The starting design is a nanobody that rests all three of its binding loops against a set of strands and neighbouring loops on its target, a DUF7480 domain-containing protein from Enterobacterales. The structures and the changes in binding described here are a computer model's predictions, not laboratory observations.

Target sequence: MHKFIIIPLVFLLSGCWHANDPRPVMVNADVSTNAGKLCVKAPDVSDDEYILYVDLFDYKEQKDIATIDFSANPVKLDEKNCLPSPDIQYEVNGKYAYRASTVLQKKQAKKINPHRRTIMATFFIKEVNGEKQAVDALNM

Starting nanobody: QLQLVESGGGLVQAGGSMRLSCAASGSGIMFWTGWHRQAPGKQRELVAAIFDGSTYYDDSVKGRFTISRDNTKNTVYLQMNSLKVEDTAVYYCARHFGINDDPDYWGQGTQVTVSS

Residues are numbered sequentially along each chain, not by an antibody scheme. The binder's Ile29 and Phe31 in CDR1 and Phe51 in CDR2 gather around target Tyr53, while binder Asp52 forms a salt bridge with target Arg116. Binder Trp32, Tyr56 and Ile99 lie along the target loop at Arg23 and Pro24. In CDR3, Phe97 lies across the strands, Arg95 and Tyr105 engage target Asp64, and Asp104 pairs with target Arg99.

Q: What happens when we change aspartate 101 to valine in the binder's CDR3?

A: The mutation is expected to help. Aspartate only grazes target Met26, Thr118 and Met120, whereas valine settles against Met26. A snugger fit to that nonpolar side chain may explain the gain, which comes even though binder Ile29, Trp32 and Asp52 each lose some close contact. Val101 is carried forward.

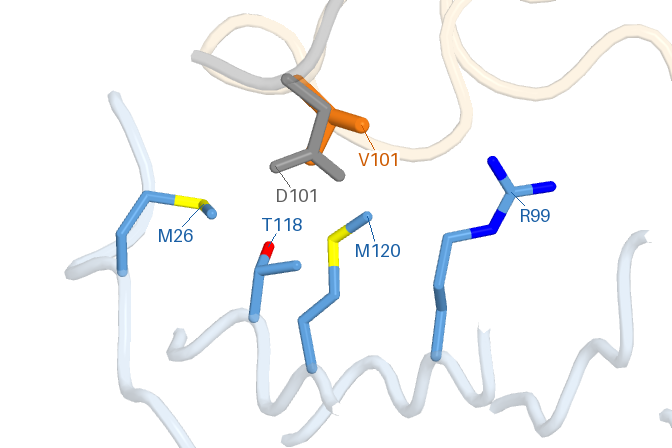
Aspartate 101 to valine, with the old side chain in gray, the new one in orange, and target Met26, Arg99, Thr118 and Met120 in blue. Dashes in these pictures mark polar contacts in a single prediction; only those that persist from model to model count as bonds in the text.

Q: Building on that design, how does phenylalanine 97 to arginine in CDR3 fare?

A: It is expected to hurt badly. The ring covers target Tyr53, Asp55, Arg99, Ala100, Ser101 and Thr118, and with arginine the model finds no reliable way to dock the binder. Arginine probably replaces the ring's packing poorly, and it would bring a positive charge near target Arg99.

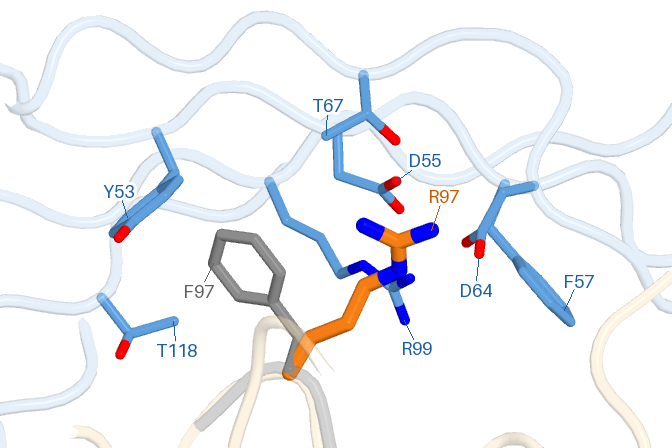
Phenylalanine 97 to arginine, laid onto the earlier pose among target residues including Tyr53, Asp55, Arg99 and Thr118.

Q: What about valine 101 to asparagine?

A: This is expected to make little difference. Asparagine leans on target Met26 just as valine does, which suggests that the contact does not require a hydrophobic side chain. The best design so far keeps valine.

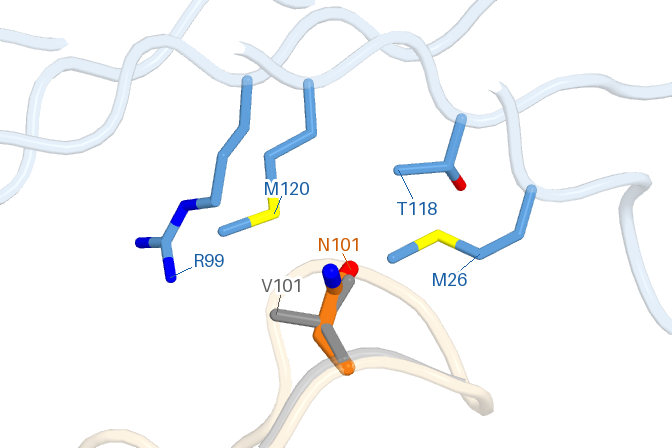
Valine 101 to asparagine near target Met26, Thr118 and Met120, with the old binder laid onto the new pose.

Q: Suppose CDR3 takes both asparagine 100 to aspartate and aspartate 104 to alanine. What follows?

A: Together they are expected to hurt greatly. Binder Asn100 hydrogen-bonds to the backbone of target Pro24 and touches Met26, while binder Asp104 meets target Phe57 and pairs with Arg99. Aspartate lacks asparagine's hydrogen-bond donor, and alanine cannot form a salt bridge. Either loss could be why no dependable complex emerges.

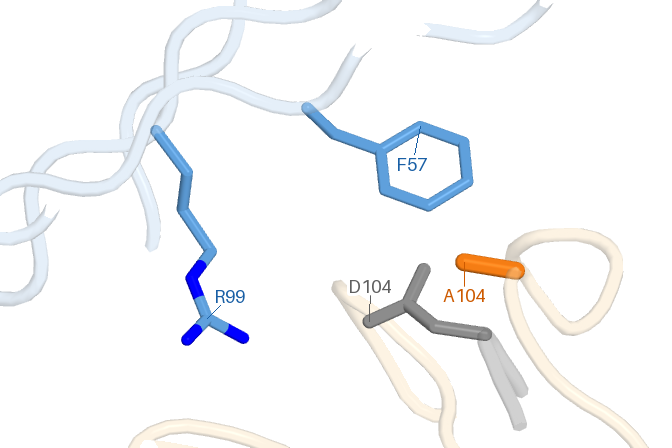
Aspartate 104 to alanine, beside target Phe57 and Arg99.

Q: And phenylalanine 31 to methionine in CDR1, along with isoleucine 99 to leucine in CDR3?

A: This pair is expected to hurt severely, leaving the binder's position uncertain. Phe31 normally rests on target Tyr53, and Ile99 on target Arg23. Both replacements are still hydrophobic, so shape seems to matter at one site at least, though we cannot tell which.

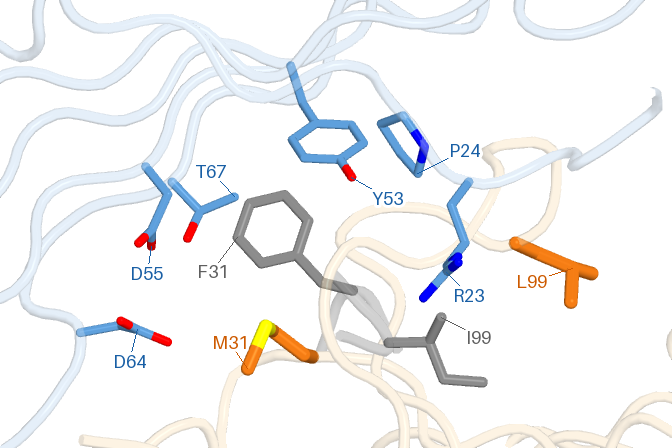
Phenylalanine 31 to methionine and isoleucine 99 to leucine, with target residues including Arg23, Pro24 and Tyr53.

Q: What does arginine 95 to leucine do in CDR3?

A: It is expected to hurt a great deal. The arginine forms a salt bridge with target Asp64 while sitting near the like charge of target Arg99. Leucine removes both the attraction and the repulsion, and no convincing pose remains, so the bridge appears to be worth its cost.

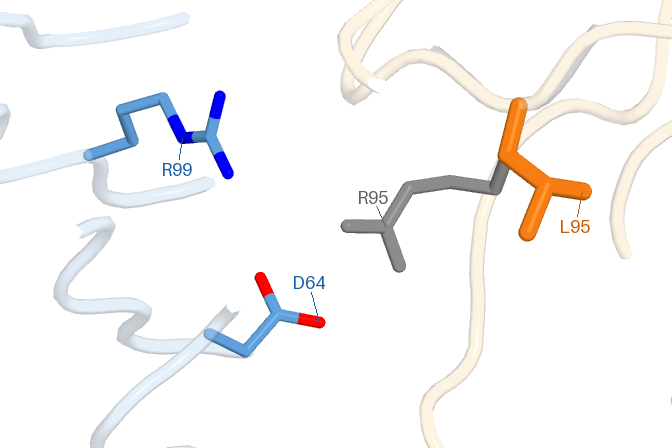
Arginine 95 to leucine, laid onto the earlier pose beside target Asp64 and Arg99.

Q: Over in CDR2, what comes of serine 54 to methionine?

A: This one is expected to help. Serine has no lasting contact with the target, but the longer methionine reaches target Pro22 and Pro24, whose rings plausibly suit a flexible nonpolar chain. Binder Ile29 also regains target Tyr53 and binder Trp32 regains target Pro24, although binder Asn100 loses its backbone hydrogen bond. Met54 joins Val101 in the best design so far.

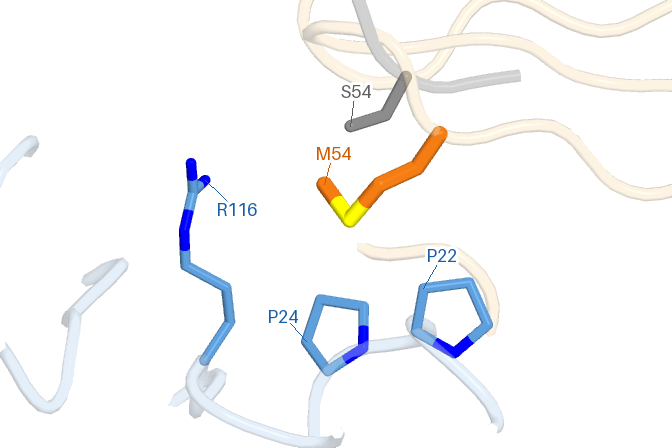
Serine 54 to methionine, with target Pro22, Pro24 and Arg116.

Q: How does that design respond to phenylalanine 97 to aspartate?

A: The mutation is expected to hurt sharply. The binder adopts a different pose, in which aspartate only brushes target Arg99. A short, charged side chain apparently cannot stand in for a ring spread across the strands.

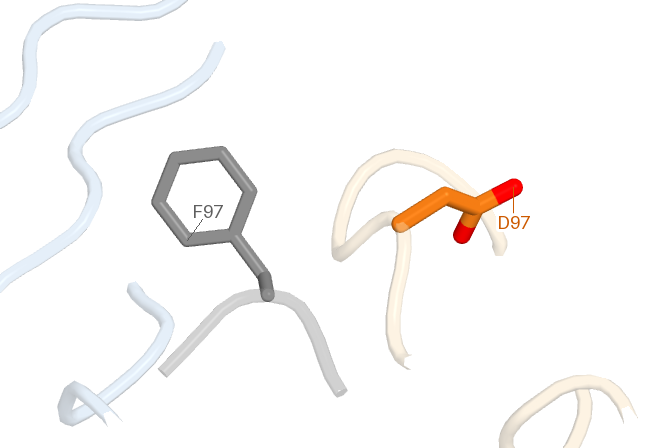
Phenylalanine 97 to aspartate, with the old binder laid onto the new pose and no target residue near enough to draw.

Q: What if we combine phenylalanine 31 to valine in CDR1 with tyrosine 105 to histidine in CDR3?

A: The combination is expected to hurt heavily and yields no trustworthy pose. Binder Tyr105 lies against target Phe57, Lys63 and Asp64, hydrogen-bonding to both the side chain and backbone of Asp64. Histidine may be too short to do the same, and valine may fall short of target Tyr53, but the two effects cannot be separated.

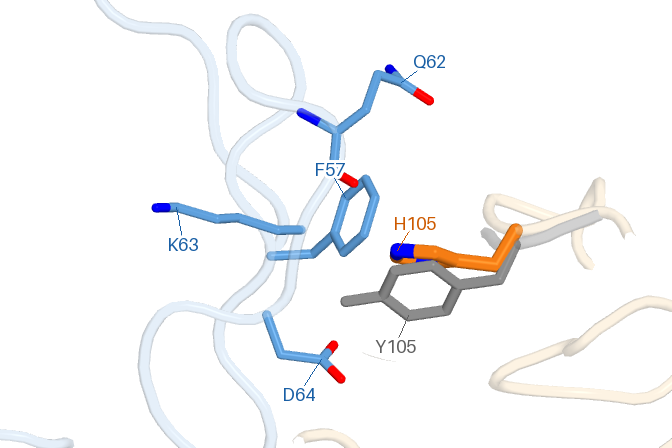
Tyrosine 105 to histidine, laid onto the earlier pose by target Phe57, Gln62, Lys63 and Asp64.

Q: Where does phenylalanine 51 to proline in CDR2 leave us?

A: Binding is expected to stay about the same. The pose shifts, and proline meets target Arg23 and Pro24 where phenylalanine met Tyr53. Binder Phe31 picks up target Asp55, Arg99 and Ser101 as binder Phe97 lets go of target Asp55, Ala100 and Ser101, so gains and losses may cancel. The mutation is not kept.

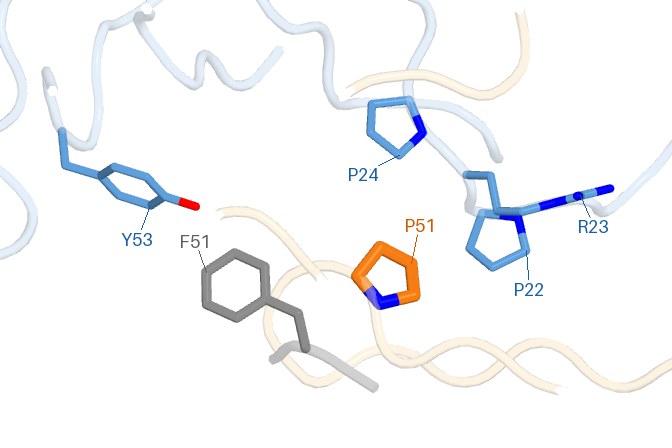
Phenylalanine 51 to proline, with target Pro22, Arg23, Pro24 and Tyr53.

Q: How about phenylalanine 97 to aspartate together with tyrosine 105 to glutamine?

A: These are expected to hurt badly, and the binder cannot be placed with confidence. It gives up one ring over the strands and another beside target Asp64. Since Asp97 is very damaging alone, this design says little about the glutamine.

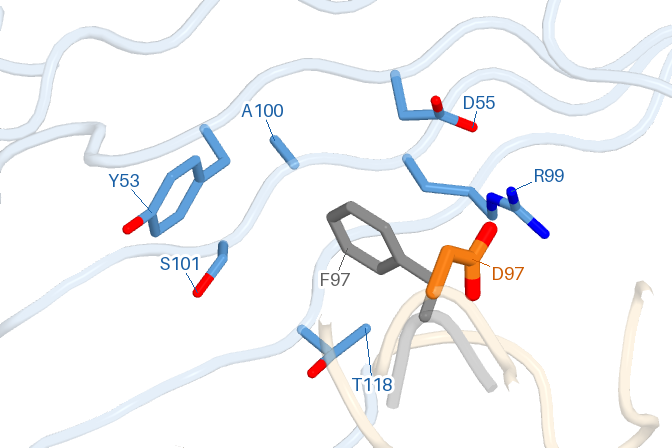
Phenylalanine 97 to aspartate, laid onto the earlier pose among target residues including Tyr53, Asp55 and Arg99.

Q: What is the effect of tyrosine 105 to arginine by itself?

A: It is expected to hurt greatly. Arginine could in principle pair with target Asp64, yet no reliable complex results. The site seems to need tyrosine's particular mix of ring packing and hydrogen bonds, and nearby target Lys63 may disfavor a positive charge.

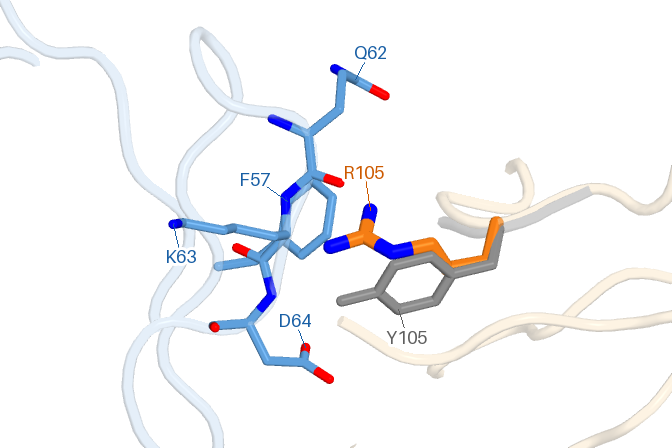
Tyrosine 105 to arginine, laid onto the earlier pose next to target Phe57, Lys63 and Asp64.

Q: And aspartate 104 to alanine on its own?

A: Alone, it is still expected to hurt severely, with no clear docking. Alanine would relieve the like-charge approach to target Asp64, but losing the salt bridge to target Arg99 and the contact with Phe57 probably costs much more.

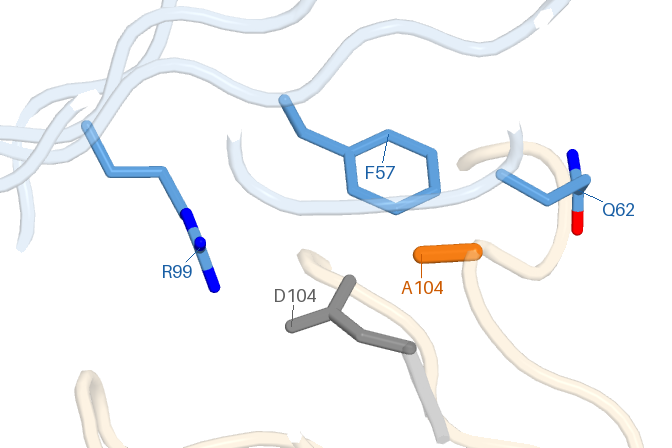
Aspartate 104 to alanine, with target Phe57, Gln62 and Arg99.

Q: What do we get from aspartate 52 to glutamine in CDR2?

A: We get a change that is expected to hurt a great deal. Glutamine is polar but neutral, so it cannot keep the salt bridge to target Arg116. The pose becomes unreliable, suggesting that this charge pair helps anchor CDR2.

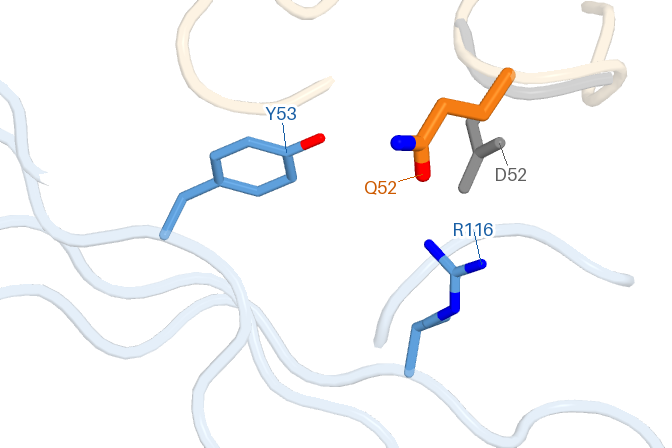
Aspartate 52 to glutamine, laid onto the earlier pose near target Tyr53 and Arg116.

Q: How does phenylalanine 97 to valine turn out?

A: Valine is expected to hurt heavily and gives no credible pose. It is nonpolar, but probably too small to span the target surface from Tyr53 to Thr118. Taken with arginine and aspartate, it points to a need for a broad, uncharged ring.

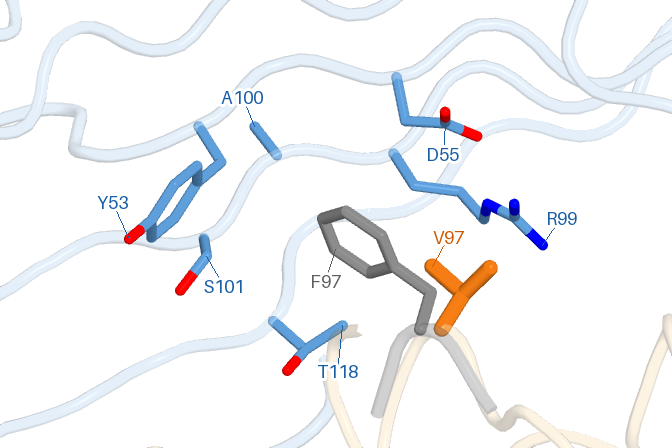
Phenylalanine 97 to valine, laid onto the earlier pose among target residues including Tyr53, Arg99 and Thr118.

Q: Take isoleucine 29 to glutamate in CDR1 with aspartate 104 to methionine in CDR3. What is the result?

A: The two are expected to hurt sharply, and the binder's placement is left unresolved. Glutamate puts a charge where isoleucine touches target Tyr53 and Thr67, while methionine removes the charge that pairs with target Arg99. Either or both may be responsible.

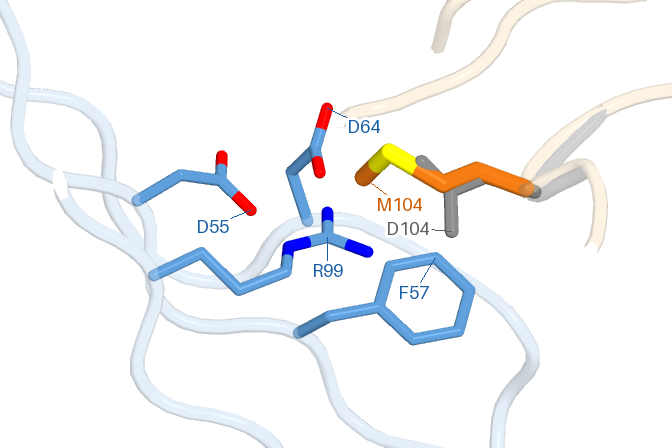
Aspartate 104 to methionine, laid onto the earlier pose with target Asp55, Phe57, Asp64 and Arg99.

Q: What happens in CDR3 with glycine 98 to asparagine plus valine 101 to aspartate?

A: The pair is expected to help greatly, and both mutations are kept. Glycine hardly reaches target Thr118, whereas asparagine fits against target Met26 and Thr118 and hydrogen-bonds to Thr118 and the Pro24 backbone. Binder Asp101 keeps valine's contact with target Met26 but not with Met120, and binder Asn100 recovers its hydrogen bond to target Pro24. The added hydrogen bonds offer a plausible explanation, though neither mutation is tested alone in this design.

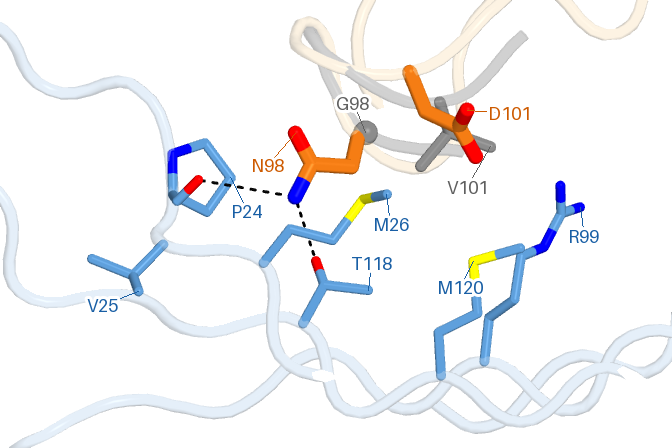
Glycine 98 to asparagine and valine 101 to aspartate, with target residues including Pro24, Met26, Thr118 and Met120.

That design is the best overall, with a confidently modelled interface and predicted binding far better than the start's. Because position 101 returns to aspartate, it differs from the starting nanobody only at Met54 and Asn98.

Final nanobody: QLQLVESGGGLVQAGGSMRLSCAASGSGIMFWTGWHRQAPGKQRELVAAIFDGMTYYDDSVKGRFTISRDNTKNTVYLQMNSLKVEDTAVYYCARHFNINDDPDYWGQGTQVTVSS

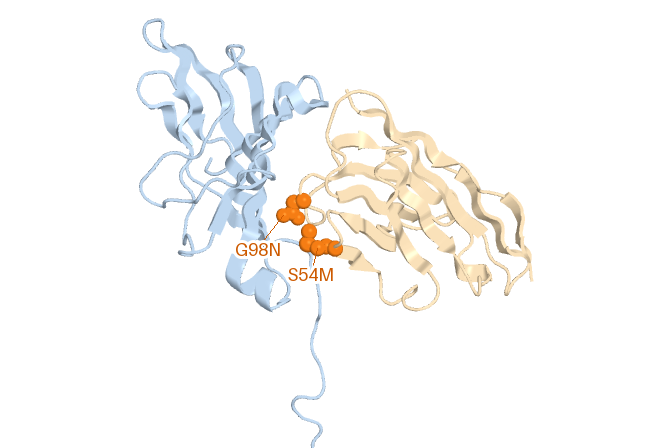
The whole final complex, with the target in pale blue, the binder in pale orange, and side chains that differ from the start as orange spheres.

For this target, the predictions favor a binder whose CDR3 lays Phe97 across the strands and sets Tyr105 against target Asp64. They favor matched charges around those rings: binder Arg95 with target Asp64, binder Asp104 with target Arg99, and binder Asp52 with target Arg116. They also reward reaching the target stretch from Pro22 to Met26, with a long nonpolar side chain at binder position 54 and a hydrogen-bonding asparagine at 98, tested alongside Asp101.

There is some freedom at binder position 101, where valine and asparagine perform alike, and at 51, where proline is tolerated with a shifted pose. The predictions argue against shrinking or charging the rings at 97 and 105, and against neutralizing any of those salt bridges, even where a like charge lies nearby. Binder Ile29, Phe31, Ile99 and Asn100 are sensible to keep, although the evidence for them comes only from paired mutations.